Mutations in a minibinder against a PTS EIIA type-2 domain-containing protein

The target was a PTS EIIA type-2 domain-containing protein from Bacillota.

Target sequence: MEVKNIVDLKTIKTKMRARTKDEALKELTELLLKNEYITDVDGFMKDIYAREAEGQTGIGNYIAIPHGKSDFVKKIGVAIGIIEEEIPWETLDGKGVKGIILFAVGNDNDGAQNHLKLLSLFARKLGNDEVVANILQSKKAEDVKAAFSN

Starting binder sequence: SREDFLKILSFVVVMIADGFTVEEIDEFLRAVFGEDSDGEVETLLRLAREYGETDAAEAFREVLRRRRQ

Computed backbone of the complex, before any changes:
């Protein structure tokens, strides 16, 4: 599993004008539906919020990694959103969020292993401050995908 | 850097809330830092304590204990 095979240009949105967590997650979830990663927006949103209730998904430096472990996931993937103005989000460093990587993973045993692989792949990339800066400054989907590519 | 380690601590906090085991957290840490990474895990342990992330601190402590068996 490689980042270039998981990051799909069709599920990346830059220059987002969402002002709340709900708006941002809804917008990204709709991209996942449109591109056949999930089968139901409302069901997937419910699963995202079930997870948000368990603890923070902000990882600092204006990045959040929300996820829906869900029976509505048809295909493992991510939707990535870059927002014009930071929005409130529960984070360890107390800052807001401008970059969102929304993971879509299944509820079965393969889903848990794939979730661990996704976390590891994205942690290696997001642990690099230059990569984070490039992602947050991206103006189009190709910029975001390029920031994750070797 | 300290900021790079804080991001990885945040990932582990996320993983703990997701119910990942110590074994799975160790697999993640090895993927991020490499197999020879006890020093990095010790840094994370120190940061977790500093930030009051007691569950993360215990996970890092247990990772180190298991590696040293």

All structures and outcomes here were computed by a structure prediction model rather than measured, and real binding may differ.

1. Asp18Glu, in helix 1 of the binder, was inferior to the starting design by the score. The aspartate had formed a salt bridge with target Arg51, a hydrogen bond to target His67 and a backbone hydrogen bond with target Lys69. Glutamate kept the salt bridge, stayed against His67 and reached target His115, but those hydrogen bonds were lost, as was the one from binder Ser10 to the backbone of target Ile59. Since the charge was unchanged, the extra length probably suited this site poorly. Asp18 stayed.

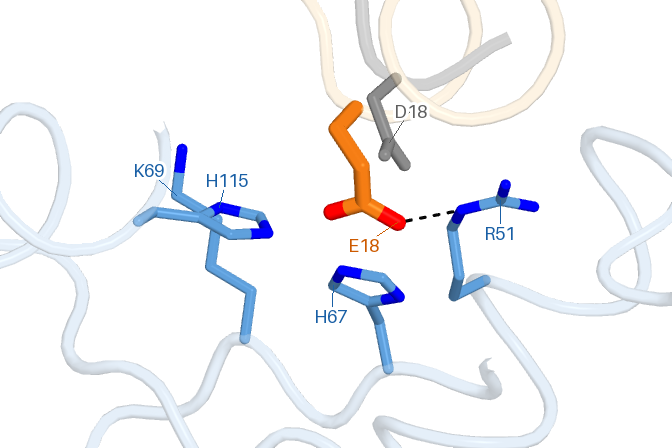
Asp18Glu, with the old side chain in gray, the new one in orange, and target Arg51, His67, Lys69 and His115 in blue. The close-ups each come from a single predicted structure, whose polar contacts are dashed; the discussion ignores those that don't recur across predictions.

2. With Val14Ile, also in helix 1, computed binding went up relative to the starting design. Isoleucine did what valine had done, resting against target Thr57 and Ile65 and keeping a backbone hydrogen bond with target Arg51. Elsewhere, binder Phe11 lost touch with target Leu126. The contacts alone did not explain the gain, although one more carbon may have filled the same nonpolar space more snugly. This variant became the running best.

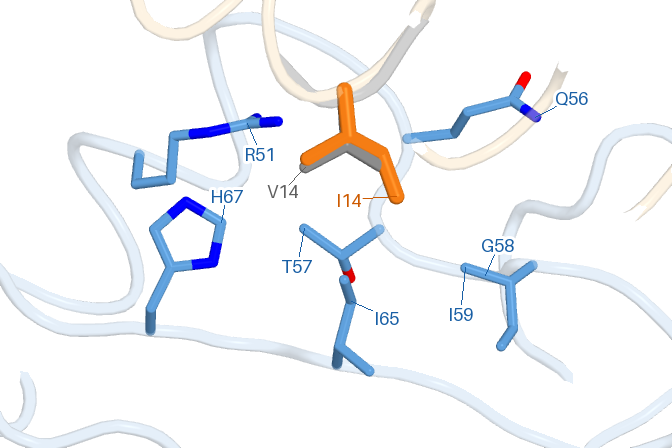
Val14Ile among target Arg51, Thr57, Ile59, Ile65 and His67.

3. Ser10Arg in helix 1 left predicted affinity about level with the running best. Serine had lain against target Ile59, and arginine held that contact while extending to target Leu92. Nearby, binder Phe11, Val13 and Ile14 picked up target Phe122, Leu92 and Ile59, respectively, while binder Lys7 no longer leaned on target Leu126. The new positive charge found no salt bridge partner, which may be why the wider contact brought no benefit. Ser10 was retained.

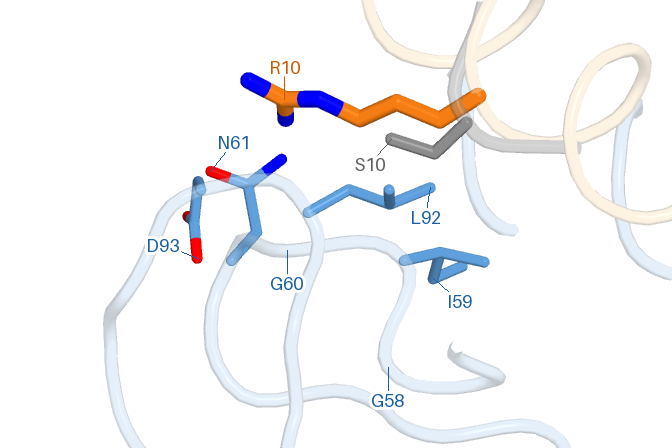
Ser10Arg beside target Ile59, Asn61, Leu92 and Asp93.

4. The calculation favored Glu3Ser, near the start of helix 1, over the running best. Glutamate had placed its negative charge close to target Asp129. Serine, small and neutral, instead hydrogen bonded to both Asp129 and Asn61 of the target. Binder Asp4 also gained a hydrogen bond to the backbone of Asp129, binder Lys7 reached target Ile59, and binder Phe11 regained target Leu126. The likely explanation is that a repulsion gave way to a polar attraction, though the two effects could not be separated. Ser3 joined Ile14 in the running best.

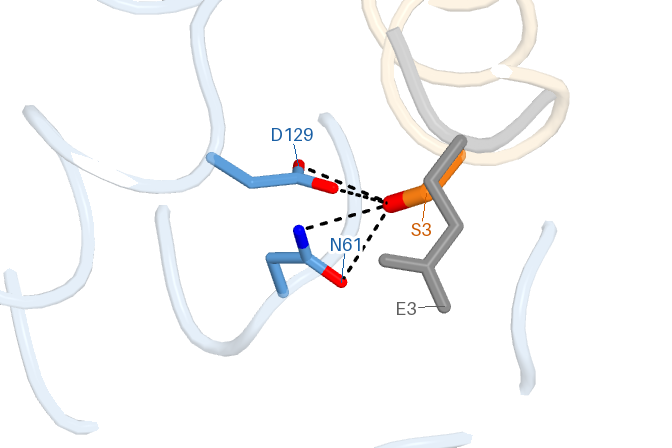
Glu3Ser with target Asn61 and Asp129.

5. Predicted affinity was far lower with Asp18Trp than for the running best. The indole lay against target Arg51, Glu54, Thr57 and His67, a broader footprint than the aspartate had, but the salt bridge to Arg51 and the hydrogen bond to His67 disappeared. Taken with the glutamate in round 1, this suggested that the site had little room for a side chain much larger than aspartate. How much the lost polar bonds mattered could not be told from this round. The mutation was dropped.

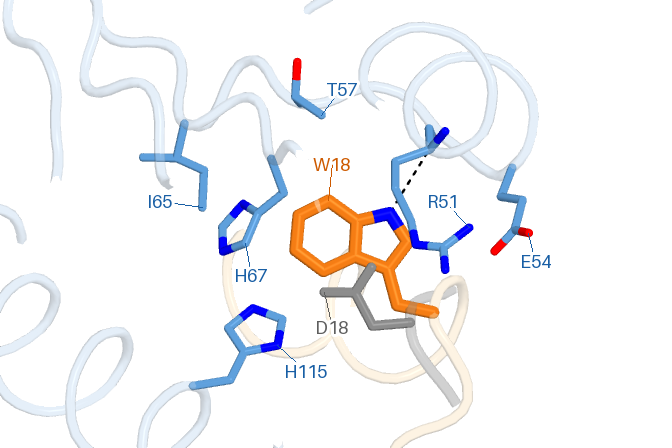
Asp18Trp among target Arg51, Glu54, Thr57 and His67.

6. Phe20Thr, in the loop after helix 1, sent computed binding sharply down from the running best. The phenyl ring had covered His115, Leu116 and Leu119 on a target helix, whereas threonine made no lasting contact with the target. Binder Glu27 also lost its hold on Leu116, and a new hydrogen bond from binder Asp18 to His115 did not compensate. A short, polar side chain presumably could neither reach this largely hydrophobic patch nor shield it from water. Phe20 was kept.

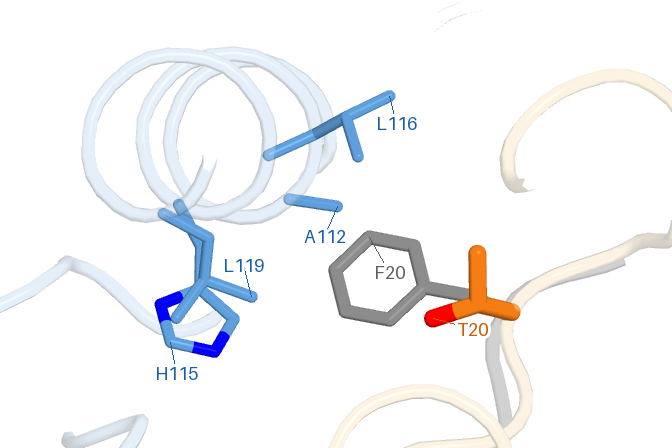
Phe20Thr facing target Ala112, His115, Leu116 and Leu119.

7. Glu24Ser, in helix 2, was neither superior nor inferior to the running best by the score. Glutamate had rested against target Leu116, and the shorter serine only grazed it. A leucine offers a carboxylate no polar partner, so that contact was probably worth little, unlike the aromatic cover that binder Phe20 gave the same area. The running best kept Glu24.

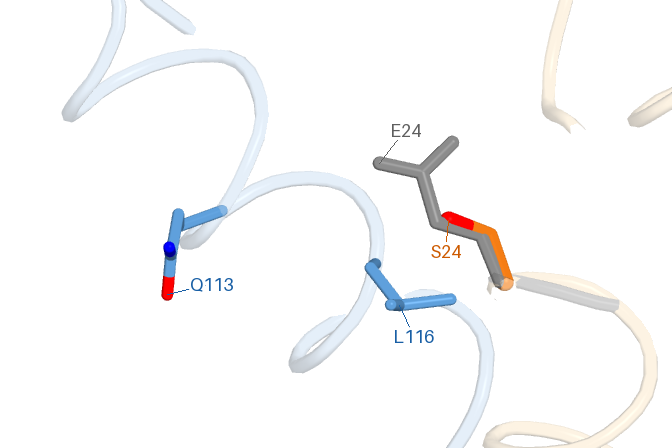
Glu24Ser near target Gln113 and Leu116.

8. Phe11Ile, in the middle of helix 1, was disfavored by the calculation against the running best. Phenylalanine had spanned from Ile59 and Ile65 in the target's loops to its helical residues Leu119, Ala123 and Leu126. Isoleucine reached only Ile59 and Ala123. At the binder's N-terminus, Ser1 gained a hydrogen bond to target Asp129 while Ser3 lost its bond to target Asn61. Being hydrophobic was apparently not enough at position 11, where the pocket seemed to need the reach and breadth of the ring. Phe11 remained.

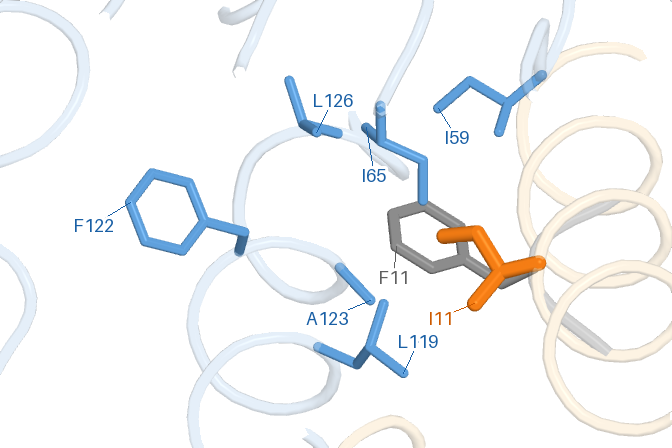
Phe11Ile among target Ile59, Ile65, Leu119, Phe122, Ala123 and Leu126.

9. Computed binding held about steady when Val13Ile was made in helix 1 of the running best. Valine had no consistent contact with the target, and isoleucine reached target Gln56 and Leu92. Meanwhile, binder Leu6 came away from Leu92, and binder Ser10 lost its hydrogen bond to the backbone of target Ile59. The gains and losses may have cancelled, or all may have been minor. The mutation was not carried forward.

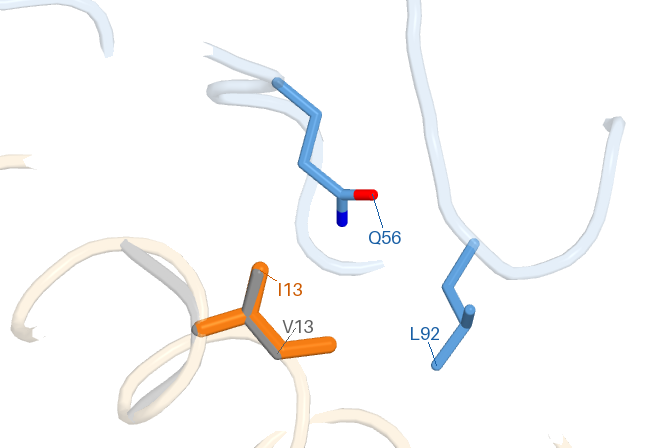
Val13Ile next to target Gln56 and Leu92.

10. Asp4Arg, early in helix 1, was superior to the running best by the score. Aspartate had touched target Gly127 and hydrogen bonded to the backbone of target Asp129, but it had also held a negative charge near that residue's carboxylate. Arginine kept the Gly127 contact and shed both the hydrogen bond and the repulsion. Binder Phe11 traded target Leu126 for Phe122, and binder Lys7 lost target Val132. Arginine formed no salt bridge, so the gain plausibly came from a better overall charge match around Asp129, in line with round 4. The running best now carried Ser3, Arg4 and Ile14.

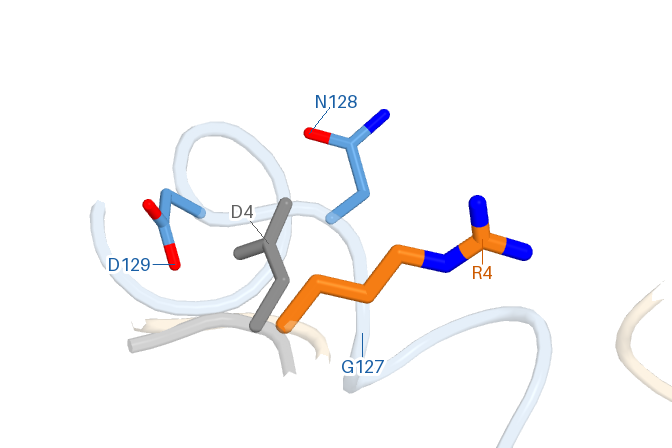
Asp4Arg beside target Gly127, Asn128 and Asp129.

11. For Leu9Lys in helix 1, predicted affinity was much the same as for the running best. Leucine had sat against target Leu92, while lysine found no stable partner on the target. Binder Leu6 and Glu53 also left Leu92, and binder Val13 came into contact with it. That so much could shift without consequence suggested that this loop leucine contributed little to the interface. Leu9 stayed in place.

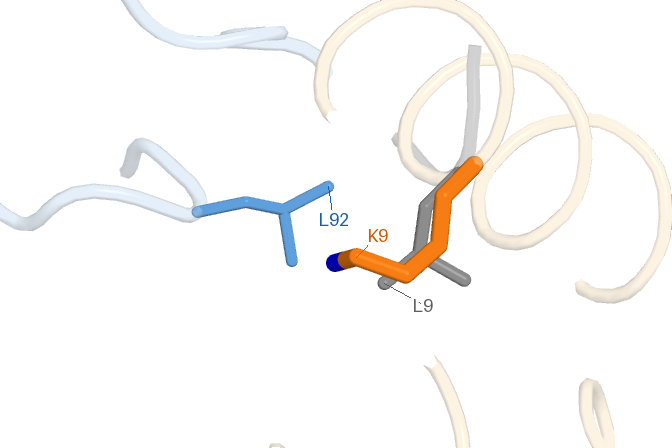
Leu9Lys with target Leu92.

12. The calculation had no clear preference between Asp18Leu and the running best. Leucine still lay against target Arg51 and His67, but without the aspartate's salt bridge or hydrogen bond, and the backbone hydrogen bond between binder Ile14 and Arg51 went too. Leucine branches at the same carbon as aspartate and has a similar reach, whereas glutamate and tryptophan extend farther. Size and shape therefore seemed to matter more here than charge, with nonpolar contact perhaps making up for the polar bonds. Asp18 was retained.

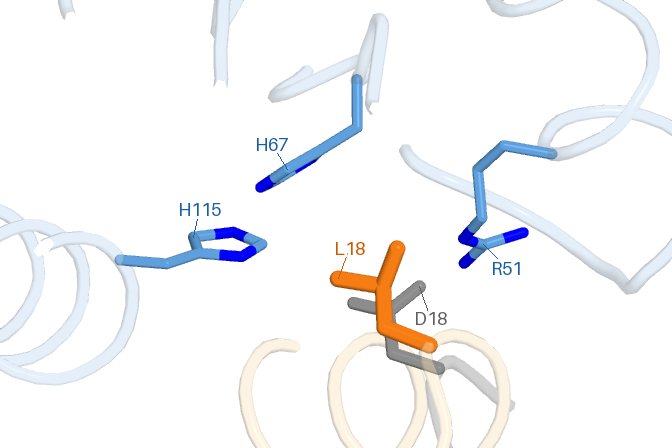
Asp18Leu facing target Arg51, His67 and His115.

13. With Ile14Glu, computed binding went down from the running best. Glutamate preserved the backbone hydrogen bond with target Arg51 and the contact with target Thr57, and it added a hydrogen bond to target His67. However, it gave up target Ile65, and binder Phe11 lost target Phe122. Partly burying a carboxylate means stripping water from it, and the new bond probably repaid neither that cost nor the lost hydrophobic contact. Ile14 was kept.

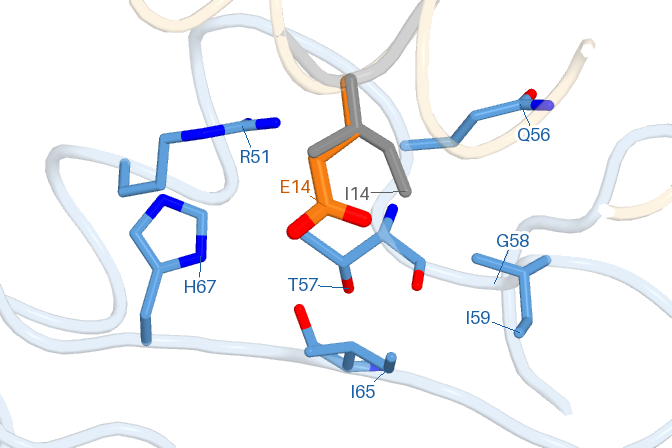
Ile14Glu among target Arg51, Thr57, Ile59, Ile65 and His67.

14. Glu53Asp, in the loop after helix 3, roughly tied with the running best by the score. Glutamate had reached target Leu92, but the shorter aspartate did not reliably touch the target, and binder Leu6 also slipped off Leu92. As in round 11, contact with that leucine appeared dispensable. The running best was unchanged.

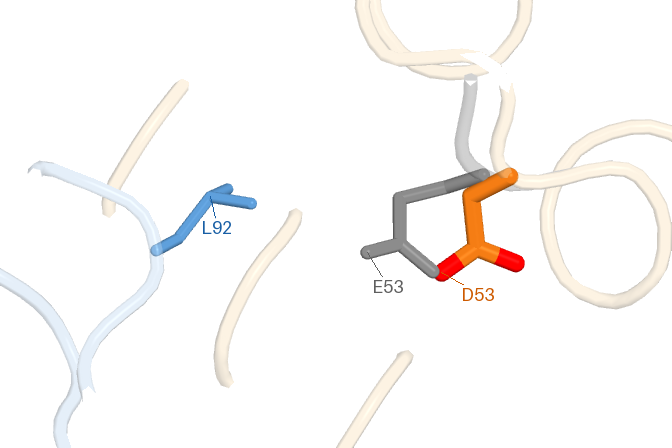
Glu53Asp near target Leu92.

15. Glu53Ala made no appreciable difference to predicted affinity compared with the running best. Target Leu92 again lost its contacts with binder residue 53 and binder Leu6. Because alanine removed the negative charge as well as most of the side chain, neither seemed important at this position. The mutation was set aside.

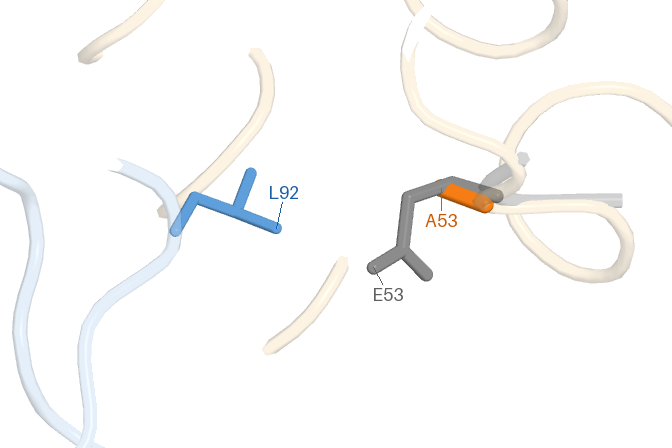
Glu53Ala beside target Leu92.

16. Glu53Phe was neither favored nor disfavored by the calculation relative to the running best. The ring rested on target Leu92 as the glutamate had, while binder Ser10 gained contact with that leucine and binder Leu9 lost it. Phenylalanine is ordinarily a good partner for leucine, so the flat result suggested that this spot was too peripheral to reward one. Glu53 stayed.

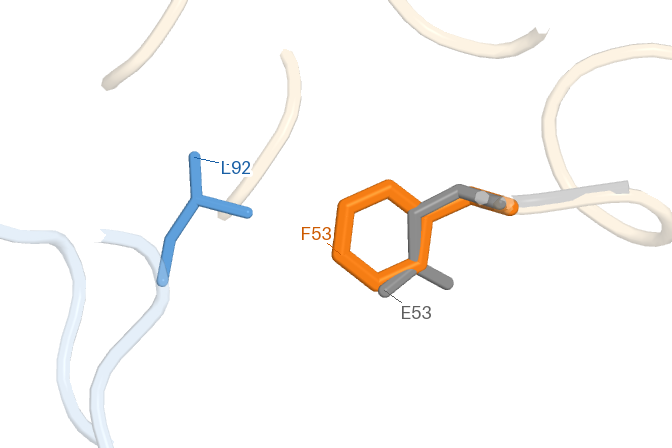
Glu53Phe with target Leu92.

The best design overall came from round 10 and combined Glu3Ser, Asp4Arg and Val14Ile. Its predicted affinity was far higher than that of the starting design, and its interface was modelled with confidence.

Final binder sequence: SRSRFLKILSFVVIMIADGFTVEEIDEFLRAVFGEDSDGEVETLLRLAREYGETDAAEAFREVLRRRRQ

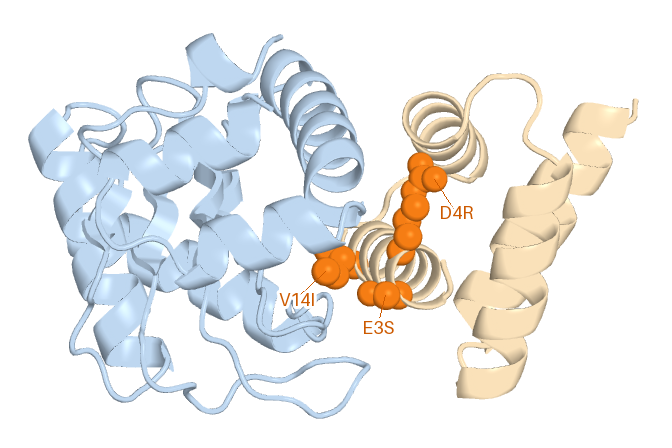
The whole final complex, with the target in pale blue, the binder in pale orange and the side chains that differ from the start as orange spheres.

The predictions favored a binder whose first helix and following loop carried a hydrophobic center. Phe11 bridged the target's Ile59 and Ile65 to its helix at Leu119, Phe122 and Ala123, and Phe20 covered target His115, Leu116 and Leu119. Both positions did better with the aromatic ring than with the smaller replacement tried. Position 14, against target Thr57 and Ile65, did best with isoleucine, ahead of valine or glutamate. Position 18, beside target Arg51 and His67, called for a compact side chain, with aspartate and leucine about equal.

Near target Asp129, the predictions favored a small hydrogen bonding residue at binder position 3 and arginine over aspartate at position 4, alongside the salt bridge from binder Lys7, which was never mutated. The mutations tried at binder positions 9, 10, 13, 24 and 53 made little difference, and extra contact with target Leu92 went unrewarded. By these calculations, the things to avoid were acidic residues at binder positions 3, 4 and 14, long or bulky side chains at 18, and loss of the rings at 11 and 20.